# A three-layered grip: a helical minibinder on a DUF4833 domain

## The target and its site

The target was a DUF4833 domain-containing protein from Chitinophagaceae, a member of a family named for a domain of unknown function.

Target sequence: MKRNLFLMALCCLTFLLGAAQQGFPVPERDVLQLFYLQRTPNHNTVVYELNFKDGKLDVRNPVHPFWIRYTEQKQRAELSWIQRTFAYGVKAKMQADSSYIIKLVSYSHFSMTLKKGADGKYKIYAPINQQLMVLDRIFVKITGGSMWSPDIEYFELSGWDPATGKAVSERKKVLKDVAKS

The binder was a minibinder of 72 residues, built from four helices.

Starting design: MTLQEKVLEAFIKTPEFQKLMKEILGDSPFDNDNMSQEQAKKVDKAFRAALRKYVKKKGGPVAEAMKDLLEE

The target's site centered on a helix running from Trp81 to Tyr88, which offered aromatic and nonpolar side chains. Beside it lay strands carrying the basic residues Arg39, Arg69 and Lys91, and loops that included Pro41, Asn42, Asn44 and the stretch from Gly145 to Trp148.

In the starting design, binder helices 1 and 3 lay along the target helix, helix 2 faced the target's Trp148, and the loop between helices 2 and 3 reached toward the strands. Structures and outcomes alike were computed, not measured: a structure prediction model's view of each interface decided whether binding was called stronger or weaker.

## The helical face and the C-terminal end

The first variant carried four substitutions in the binder: Met21 to Lys, Ser28 to Asn, Asp44 to Glu and Met66 to Phe. It was a far poorer predicted binder, and the starting design remained the current lead. Of the four original residues, only Asp44, on helix 3, had held the target, hydrogen-bonding to the backbone of Trp81 and Ile82. The model found no placement it trusted for the variant, so its contacts cannot explain the loss. The longer Glu may have fitted less well than Asp, but nothing here isolates it.

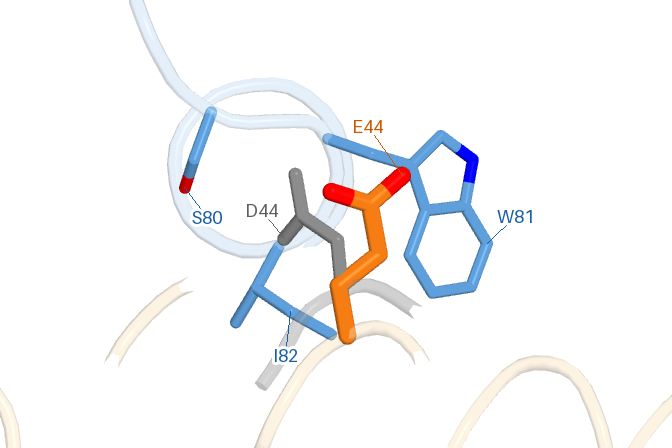
Binder Asp44 to Glu beside target residues Ser80, Trp81 and Ile82, with the old side chain in gray, the new one in orange and the target in blue. Only one of the repeated predictions is pictured each time, with dashes for its possible hydrogen bonds; the text goes by what most predictions agree on, which may be fewer bonds.

The next variant combined Met21 to Thr, Arg48 to Lys and Glu72 to Gln. It was predicted to bind far better and became the current lead, with all three substitutions carried forward. Met21, on helix 2, had made no lasting contact; Thr21 packed against the target's Trp148 and hydrogen-bonded to it, as a small side chain with both polar and nonpolar parts can. Lys48 still lay against Trp81, as Arg48 had. At the C-terminal end, Gln72 replaced a salt bridge to Arg84 with a hydrogen bond, while the unchanged Glu5 gained a salt bridge to Lys91. The share owed to each substitution is unknown.

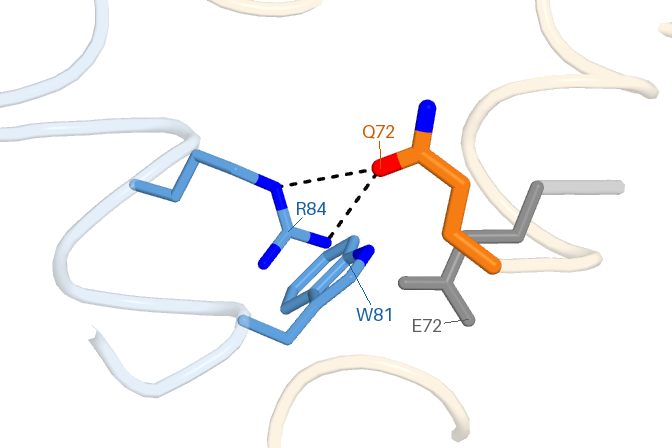
Binder Glu72 to Gln beside target residues Trp81 and Arg84.

A single substitution followed, Ala40 to Leu, near the start of helix 3. Predicted binding was stronger, and Leu40 joined the current lead. Ala40 had only brushed the target's Ser80, whereas Leu40 packed firmly against it. The likely reason is size: the longer nonpolar side chain covered more of the surface. Because nothing else was altered, the predicted gain belongs to this substitution.

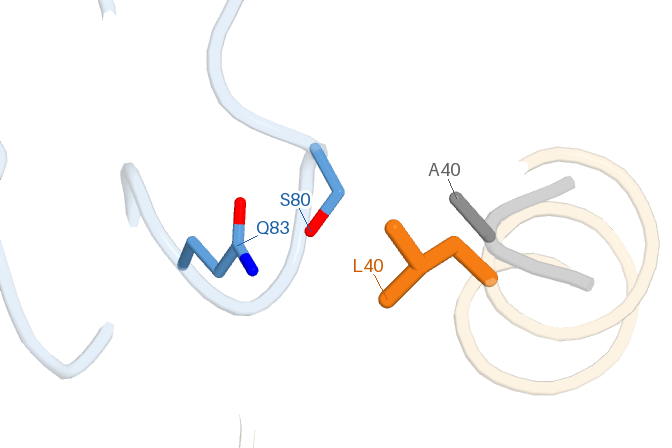
Binder Ala40 to Leu beside target residues Ser80 and Gln83.

## Helix 1, helix 2 and the aromatic patch

Another variant brought together Glu5 to Lys, Leu25 to Met, Ser28 to Phe and Phe47 to Thr. The result was a large predicted loss, and the current lead stood. Glu5, on helix 1, had paired with the target's Lys91; Lys5 lost that partner and merely grazed Val105 and Ser108. Met25 kept its packing on Met147 and added Trp148, and Phe28 made only glancing contact. On helix 3, Phe47 had packed on Ile82 and Trp148, while Thr47 touched Ile82 and Trp81. Like charges at Lys5 and Lys91 probably hurt, though the loss of an aromatic ring at position 47 could have contributed.

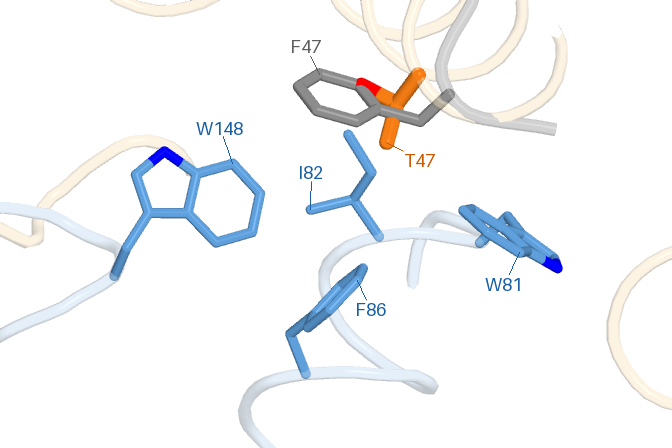
Binder Phe47 to Thr beside target residues Trp81, Ile82, Phe86 and Trp148.

Next came Leu25 to Val, Leu40 to Val, Lys48 to Leu and Gln72 to Asn. This variant was predicted to bind far worse, so none of the four was kept. Val40 still packed on the target's Ser80, and Leu48 on Trp81. Val25, however, no longer reached Met147, and Asn72 lost the hydrogen bond to Arg84. Thr21 also gave up its hydrogen bond to Trp148. Shorter side chains at positions 25 and 72 plausibly left gaps, but the four effects cannot be separated.

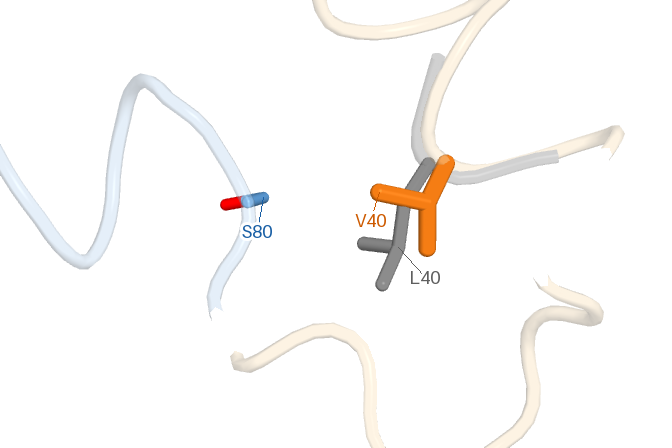
Binder Leu40 to Val beside target residue Ser80, with the old binder laid onto the new pose.

## The loop between helices 2 and 3

Two neighboring loop residues were then altered together, Asn32 to Ile and Asn34 to Thr. The pair was a better predicted binder and became the current lead. Asn32 had packed on the target's Met147 alone; Ile32 packed on Ile82, Gln83 and Met147, and its backbone hydrogen-bonded to Gln83. Thr34 settled against Asn42, where Asn34 had found no lasting partner. A nonpolar side chain probably suited the greasy surroundings of position 32, though the two substitutions were not tested apart.

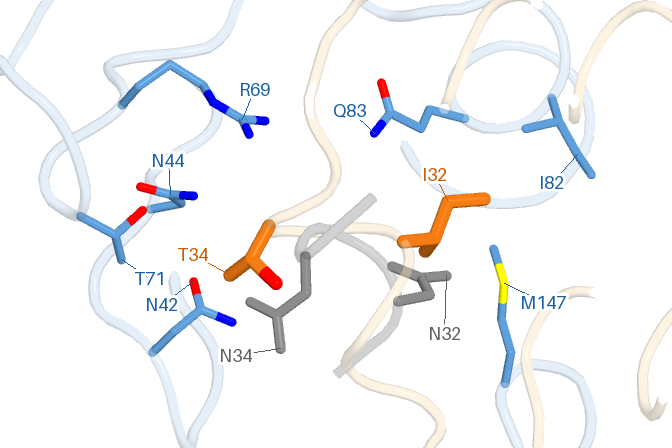
Binder Asn32 to Ile and Asn34 to Thr beside target residues Asn42, Asn44, Arg69, Thr71, Ile82, Gln83 and Met147.

The following variant held Phe17 to Tyr, Leu25 to Val, Phe30 to Trp and Thr34 to Ser. Predicted binding was weaker, and the current lead was unchanged. Tyr17 went on packing against the target's Trp148. Val25 again lost Met147, and Ser34 only skimmed Asn42 and Arg69. Phe30 had lain on Thr40, Pro41 and Ile142, but Trp30 turned to Met147 instead. Lost nonpolar coverage at position 25 may be part of the cause; the mixture allows no firmer assignment.

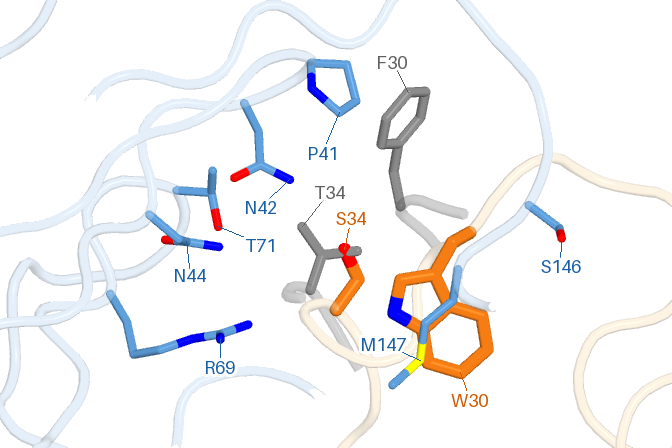
Binder Phe30 to Trp and Thr34 to Ser beside target residues Pro41, Asn42, Asn44, Arg69, Thr71, Ser146 and Met147.

Ser28 to Gly was tried alone, at the start of the loop. Predicted binding was essentially unchanged, and Ser28 stayed in the current lead. Ser28 had made no lasting contact, and Gly28 came only fleetingly near the target's Gly145, Ser146 and Met147. With so little contact on either side of the exchange, a flat result is unsurprising.

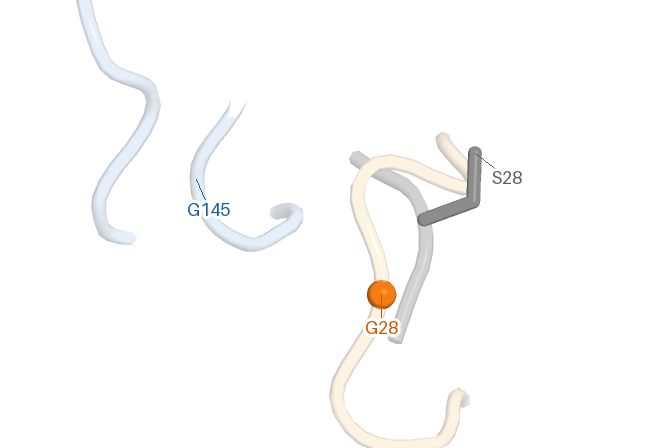
Binder Ser28 to Gly beside target residue Gly145.

A further variant joined Glu5 to Asp, Phe30 to His, Phe47 to Tyr and Leu69 to Asp. It was a poorer predicted binder and was set aside. Asp5 preserved the salt bridge to the target's Lys91, Tyr47 still packed on Ile82, and His30 kept Pro41 and Ile142 while losing Thr40. The clearest change was on helix 4, where Leu69 had packed on Trp81 and Thr85 and its backbone had hydrogen-bonded to Trp81. Asp69 kept little more than a glancing touch, perhaps because a charged side chain is a poor match for that nonpolar contact.

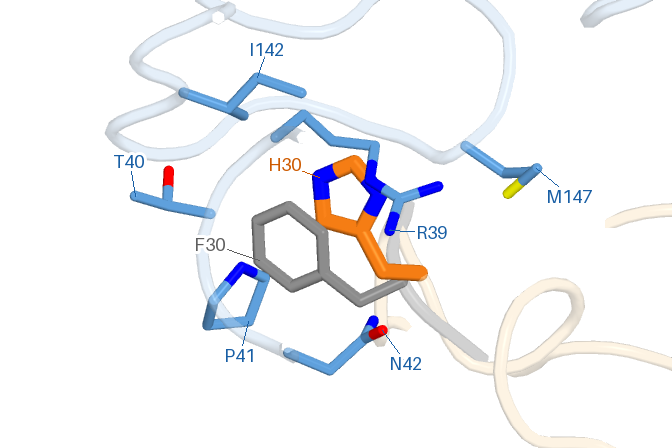
Binder Phe30 to His beside target residues Arg39, Thr40, Pro41, Asn42, Ile142 and Met147.

Glu5 to Asp returned in a variant with Ser28 to Glu, Phe30 to Asn and Gln72 to Asp. Predicted binding came out about level, and the current lead was retained. Asp5 again held the target's Lys91, and Glu28 made slight contact with Ser146 and Met147. Asn30 exchanged the packing of Phe30 for a hydrogen bond to the backbone of Thr40, while Asp72 lost Arg84. The polar contact at position 30 may have made up for the lost packing.

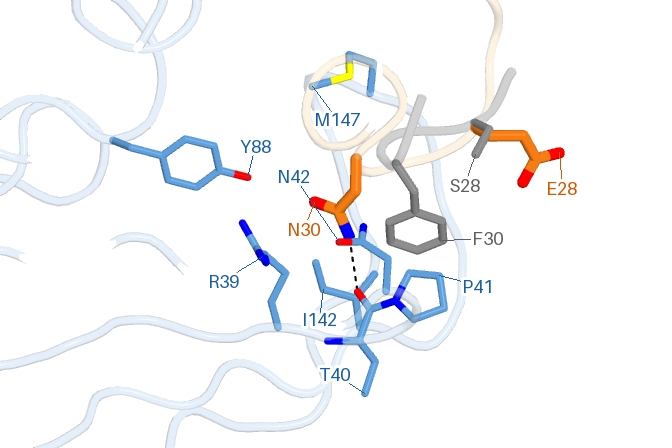
Binder Phe30 to Asn and Ser28 to Glu beside target residues Arg39, Thr40, Pro41, Asn42, Tyr88, Ile142 and Met147.

Three nonpolar residues were next trimmed at once: Leu25 to Val, Ile32 to Val and Leu40 to Val. Predicted binding was far weaker, and the larger residues stayed in place. Val25 lost the target's Met147. Val32 kept only Gln83, without the backbone hydrogen bond, and Val40 barely met Ser80. Smaller side chains cover less surface, which fits all three changes, but their separate costs are unknown.

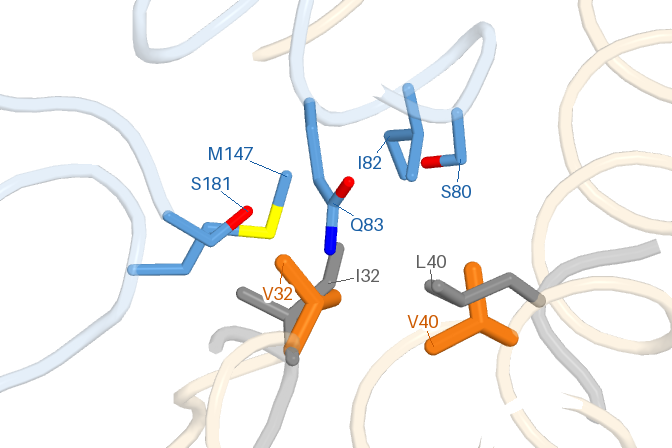
Binder Ile32 to Val and Leu40 to Val beside target residues Ser80, Ile82, Gln83, Met147 and Ser181.

Phe30 to Asp was then made by itself. The change was predicted to bind about as well as the current lead, which kept Phe30. Phe30 had packed on the target's Thr40, Pro41 and Ile142; Asp30 retained only Pro41. Neighboring Pro29 picked up Ile142, which may have offset part of the lost packing.

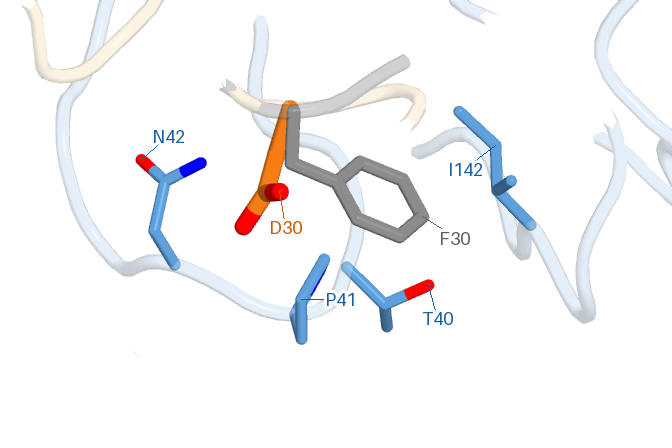
Binder Phe30 to Asp beside target residues Thr40, Pro41, Asn42 and Ile142.

## The loop aspartate and its helical neighbors

One variant combined Lys13 to Leu, Asp27 to Pro, Asp33 to Val and Asp44 to Glu. A large predicted loss followed, and the current lead held. Lys13 had no lasting contact and Asp27 only a faint one with the target's Gly145. Asp33 was far busier: it formed a salt bridge with Arg39, hydrogen-bonded to Tyr88, packed on Trp67, and made backbone hydrogen bonds to Asn44 and Arg69. Uncharged Val33 could not have kept the salt bridge. Since the model again settled on no trustworthy placement, the contacts leave the loss unexplained, and Asp44 to Glu remains another suspect.

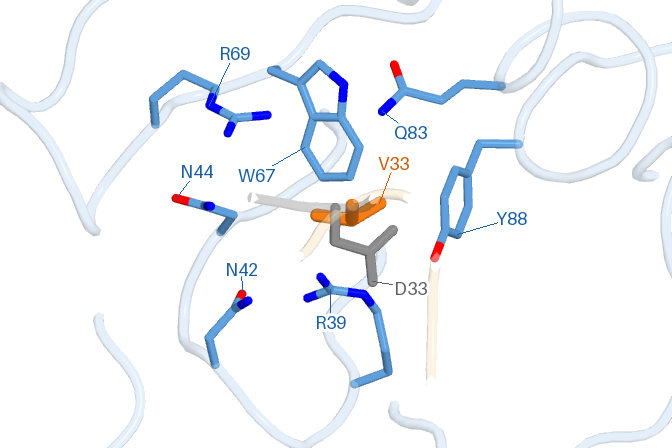
Binder Asp33 to Val beside target residues Arg39, Asn42, Asn44, Trp67, Arg69, Gln83 and Tyr88.

Leu8 to Phe, Ile32 to Met, Leu40 to Glu and Val43 to Gly made up another variant. It was predicted to bind worse, and the current lead did not change. Phe8 kept the target's Thr85 and Phe86. Met32 retained the backbone hydrogen bond to Gln83 and reached Tyr88, Met147 and Trp148, but left Ile82. Glu40 even gained a salt bridge to Arg69. Gly43, by contrast, scarcely met Ile82, where Val43 had packed; its missing side chain may have mattered, but the new contacts elsewhere leave the result only partly explained.

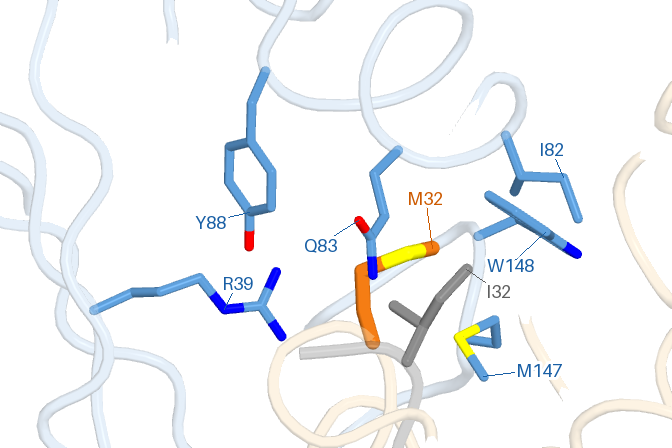
Binder Ile32 to Met beside target residues Arg39, Ile82, Gln83, Tyr88, Met147 and Trp148.

A pair of substitutions, Phe11 to Pro and Phe30 to Tyr, was examined next. Predicted binding was far weaker, and both were dropped. Phe11, on helix 1, had packed on the target's Phe86, and Pro11 made no lasting contact. Gln4 and Val7 moved onto Phe86, but Glu5 lost Lys91 altogether. Tyr30 kept Pro41 and took up Gly144 and Ser146. Losing the aromatic ring at position 11 is a likely contributor, though position 30 changed too.

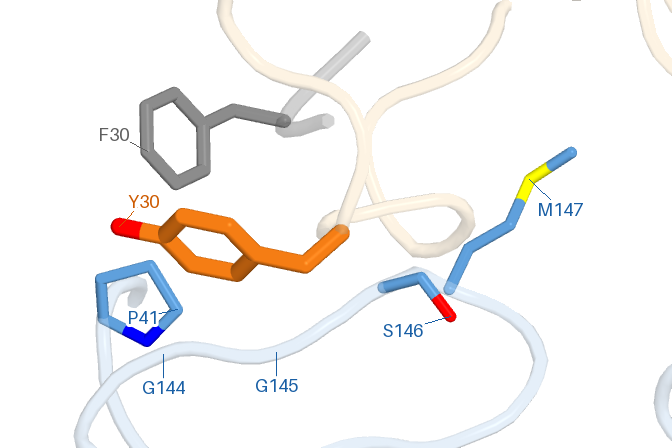
Binder Phe30 to Tyr beside target residues Pro41, Gly144, Gly145, Ser146 and Met147, with the old binder laid onto the new pose.

Asp33 was altered again in a variant with Asp33 to Met and Phe47 to Ser. This was another far poorer predicted binder, and the current lead remained. Met33 packed widely, on the target's Arg39, Asn44, Val46, Trp67 and Tyr88, yet lost the salt bridge to Arg39 and the hydrogen bond to Tyr88. Ser47 hardly touched Trp81 and Ile82. Packing by a neutral side chain probably could not replace a charge facing Arg39, although the loss of Phe47 may share the blame.

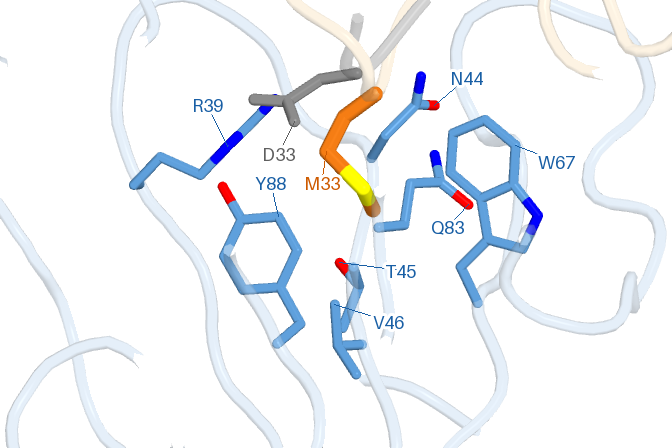
Binder Asp33 to Met beside target residues Arg39, Asn44, Thr45, Val46, Trp67, Gln83 and Tyr88.

Two earlier loop substitutions reappeared together in a variant with Lys22 to Arg, Ser28 to Gly, Phe30 to Asp and Asp31 to Ala. Predicted binding was stronger, and all four entered the current lead. Gly28 now formed a backbone-to-backbone hydrogen bond with the target's Met147. Asp30 packed on Pro41 and hydrogen-bonded to Asn42, a polar partner that suits it. Arg22 touched nothing lastingly, and Ala31 only grazed Met147. Gly28 and Asp30 had each been neutral alone, so the gain may reflect the combination or the other two substitutions.

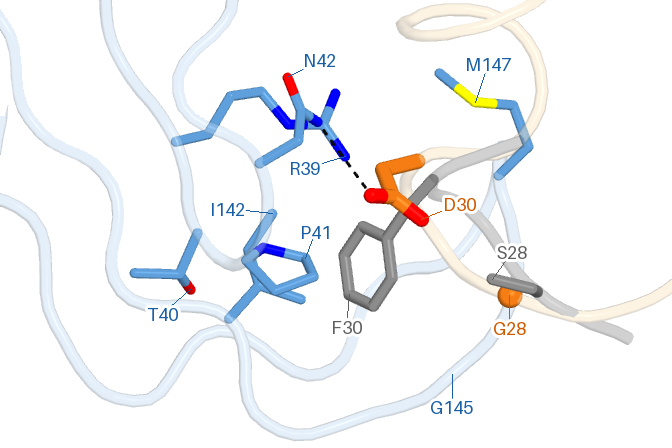
Binder Phe30 to Asp and Ser28 to Gly beside target residues Arg39, Thr40, Pro41, Asn42, Ile142, Gly145 and Met147.

Val43 to Leu, Leu51 to Tyr, Leu69 to Tyr and Gln72 to Glu were then introduced together. The outcome was a large predicted loss, and the current lead was kept. Leu43 still packed on the target's Ile82, Tyr51 added Phe86 to Trp81, and Glu72 regained a salt bridge to Arg84. Tyr69 kept its backbone hydrogen bond to Trp81 but lost the packing there. Meanwhile Glu5 lost Lys91 and Leu8 lost Thr85. The bulkier rings may have disturbed helix 1's fit, but this is a tentative reading.

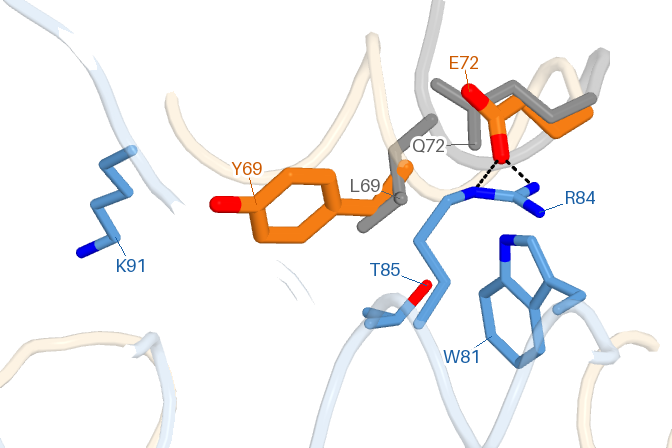
Binder Leu69 to Tyr and Gln72 to Glu beside target residues Trp81, Arg84, Thr85 and Lys91.

## What this target wants from a binder

The best design overall was the variant that introduced Arg22, Gly28, Asp30 and Ala31, building on Thr21, Ile32, Thr34, Leu40, Lys48 and Gln72. It was predicted to bind far better than the starting design.

Final design: MTLQEKVLEAFIKTPEFQKLTREILGDGPDAIDTMSQEQLKKVDKAFKAALRKYVKKKGGPVAEAMKDLLEQ

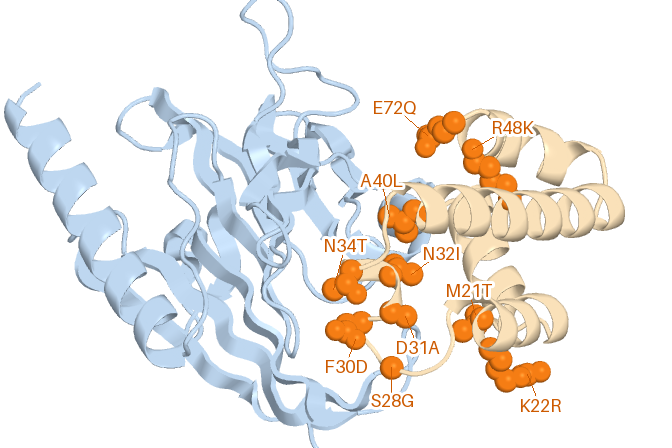
The whole final complex, with the target in pale blue, the binder in pale orange and the side chains that differ from the start shown as orange spheres.

The predictions favored a nonpolar face against the target's helix and its Met147–Trp148 loop. Leu40 has the firmest support, having been tested alone. Leu25 and Ile32 also appeared to need their size: Val25 lost Met147 every time it was tried, always in a weaker predicted binder, but always in company. Phe11, Phe47 and Leu69 are best kept nonpolar and near their present size, with the same caution about mixed variants.

Charge mattered at fewer places. An acid at position 5 suited Lys91, and either Glu or Asp kept that contact, whereas Lys did not. Asp33 and Asp44 look worth preserving, since every variant that replaced either was predicted to bind far worse, though never through that substitution alone. Thr21 offers a useful mix of packing and hydrogen bonding to Trp148.

Other positions were more forgiving. Position 28 accepted Gly, and position 30 accepted Asp, without a predicted cost when each was changed alone. Gln72 reached Arg84, yet a variant lacking that contact held level. The predictions therefore favor spending design freedom on the early loop, while avoiding trimmed nonpolar residues, a basic residue facing Lys91, and the loss of the acids at positions 33 and 44. Whether any of these designs truly binds remains unknown.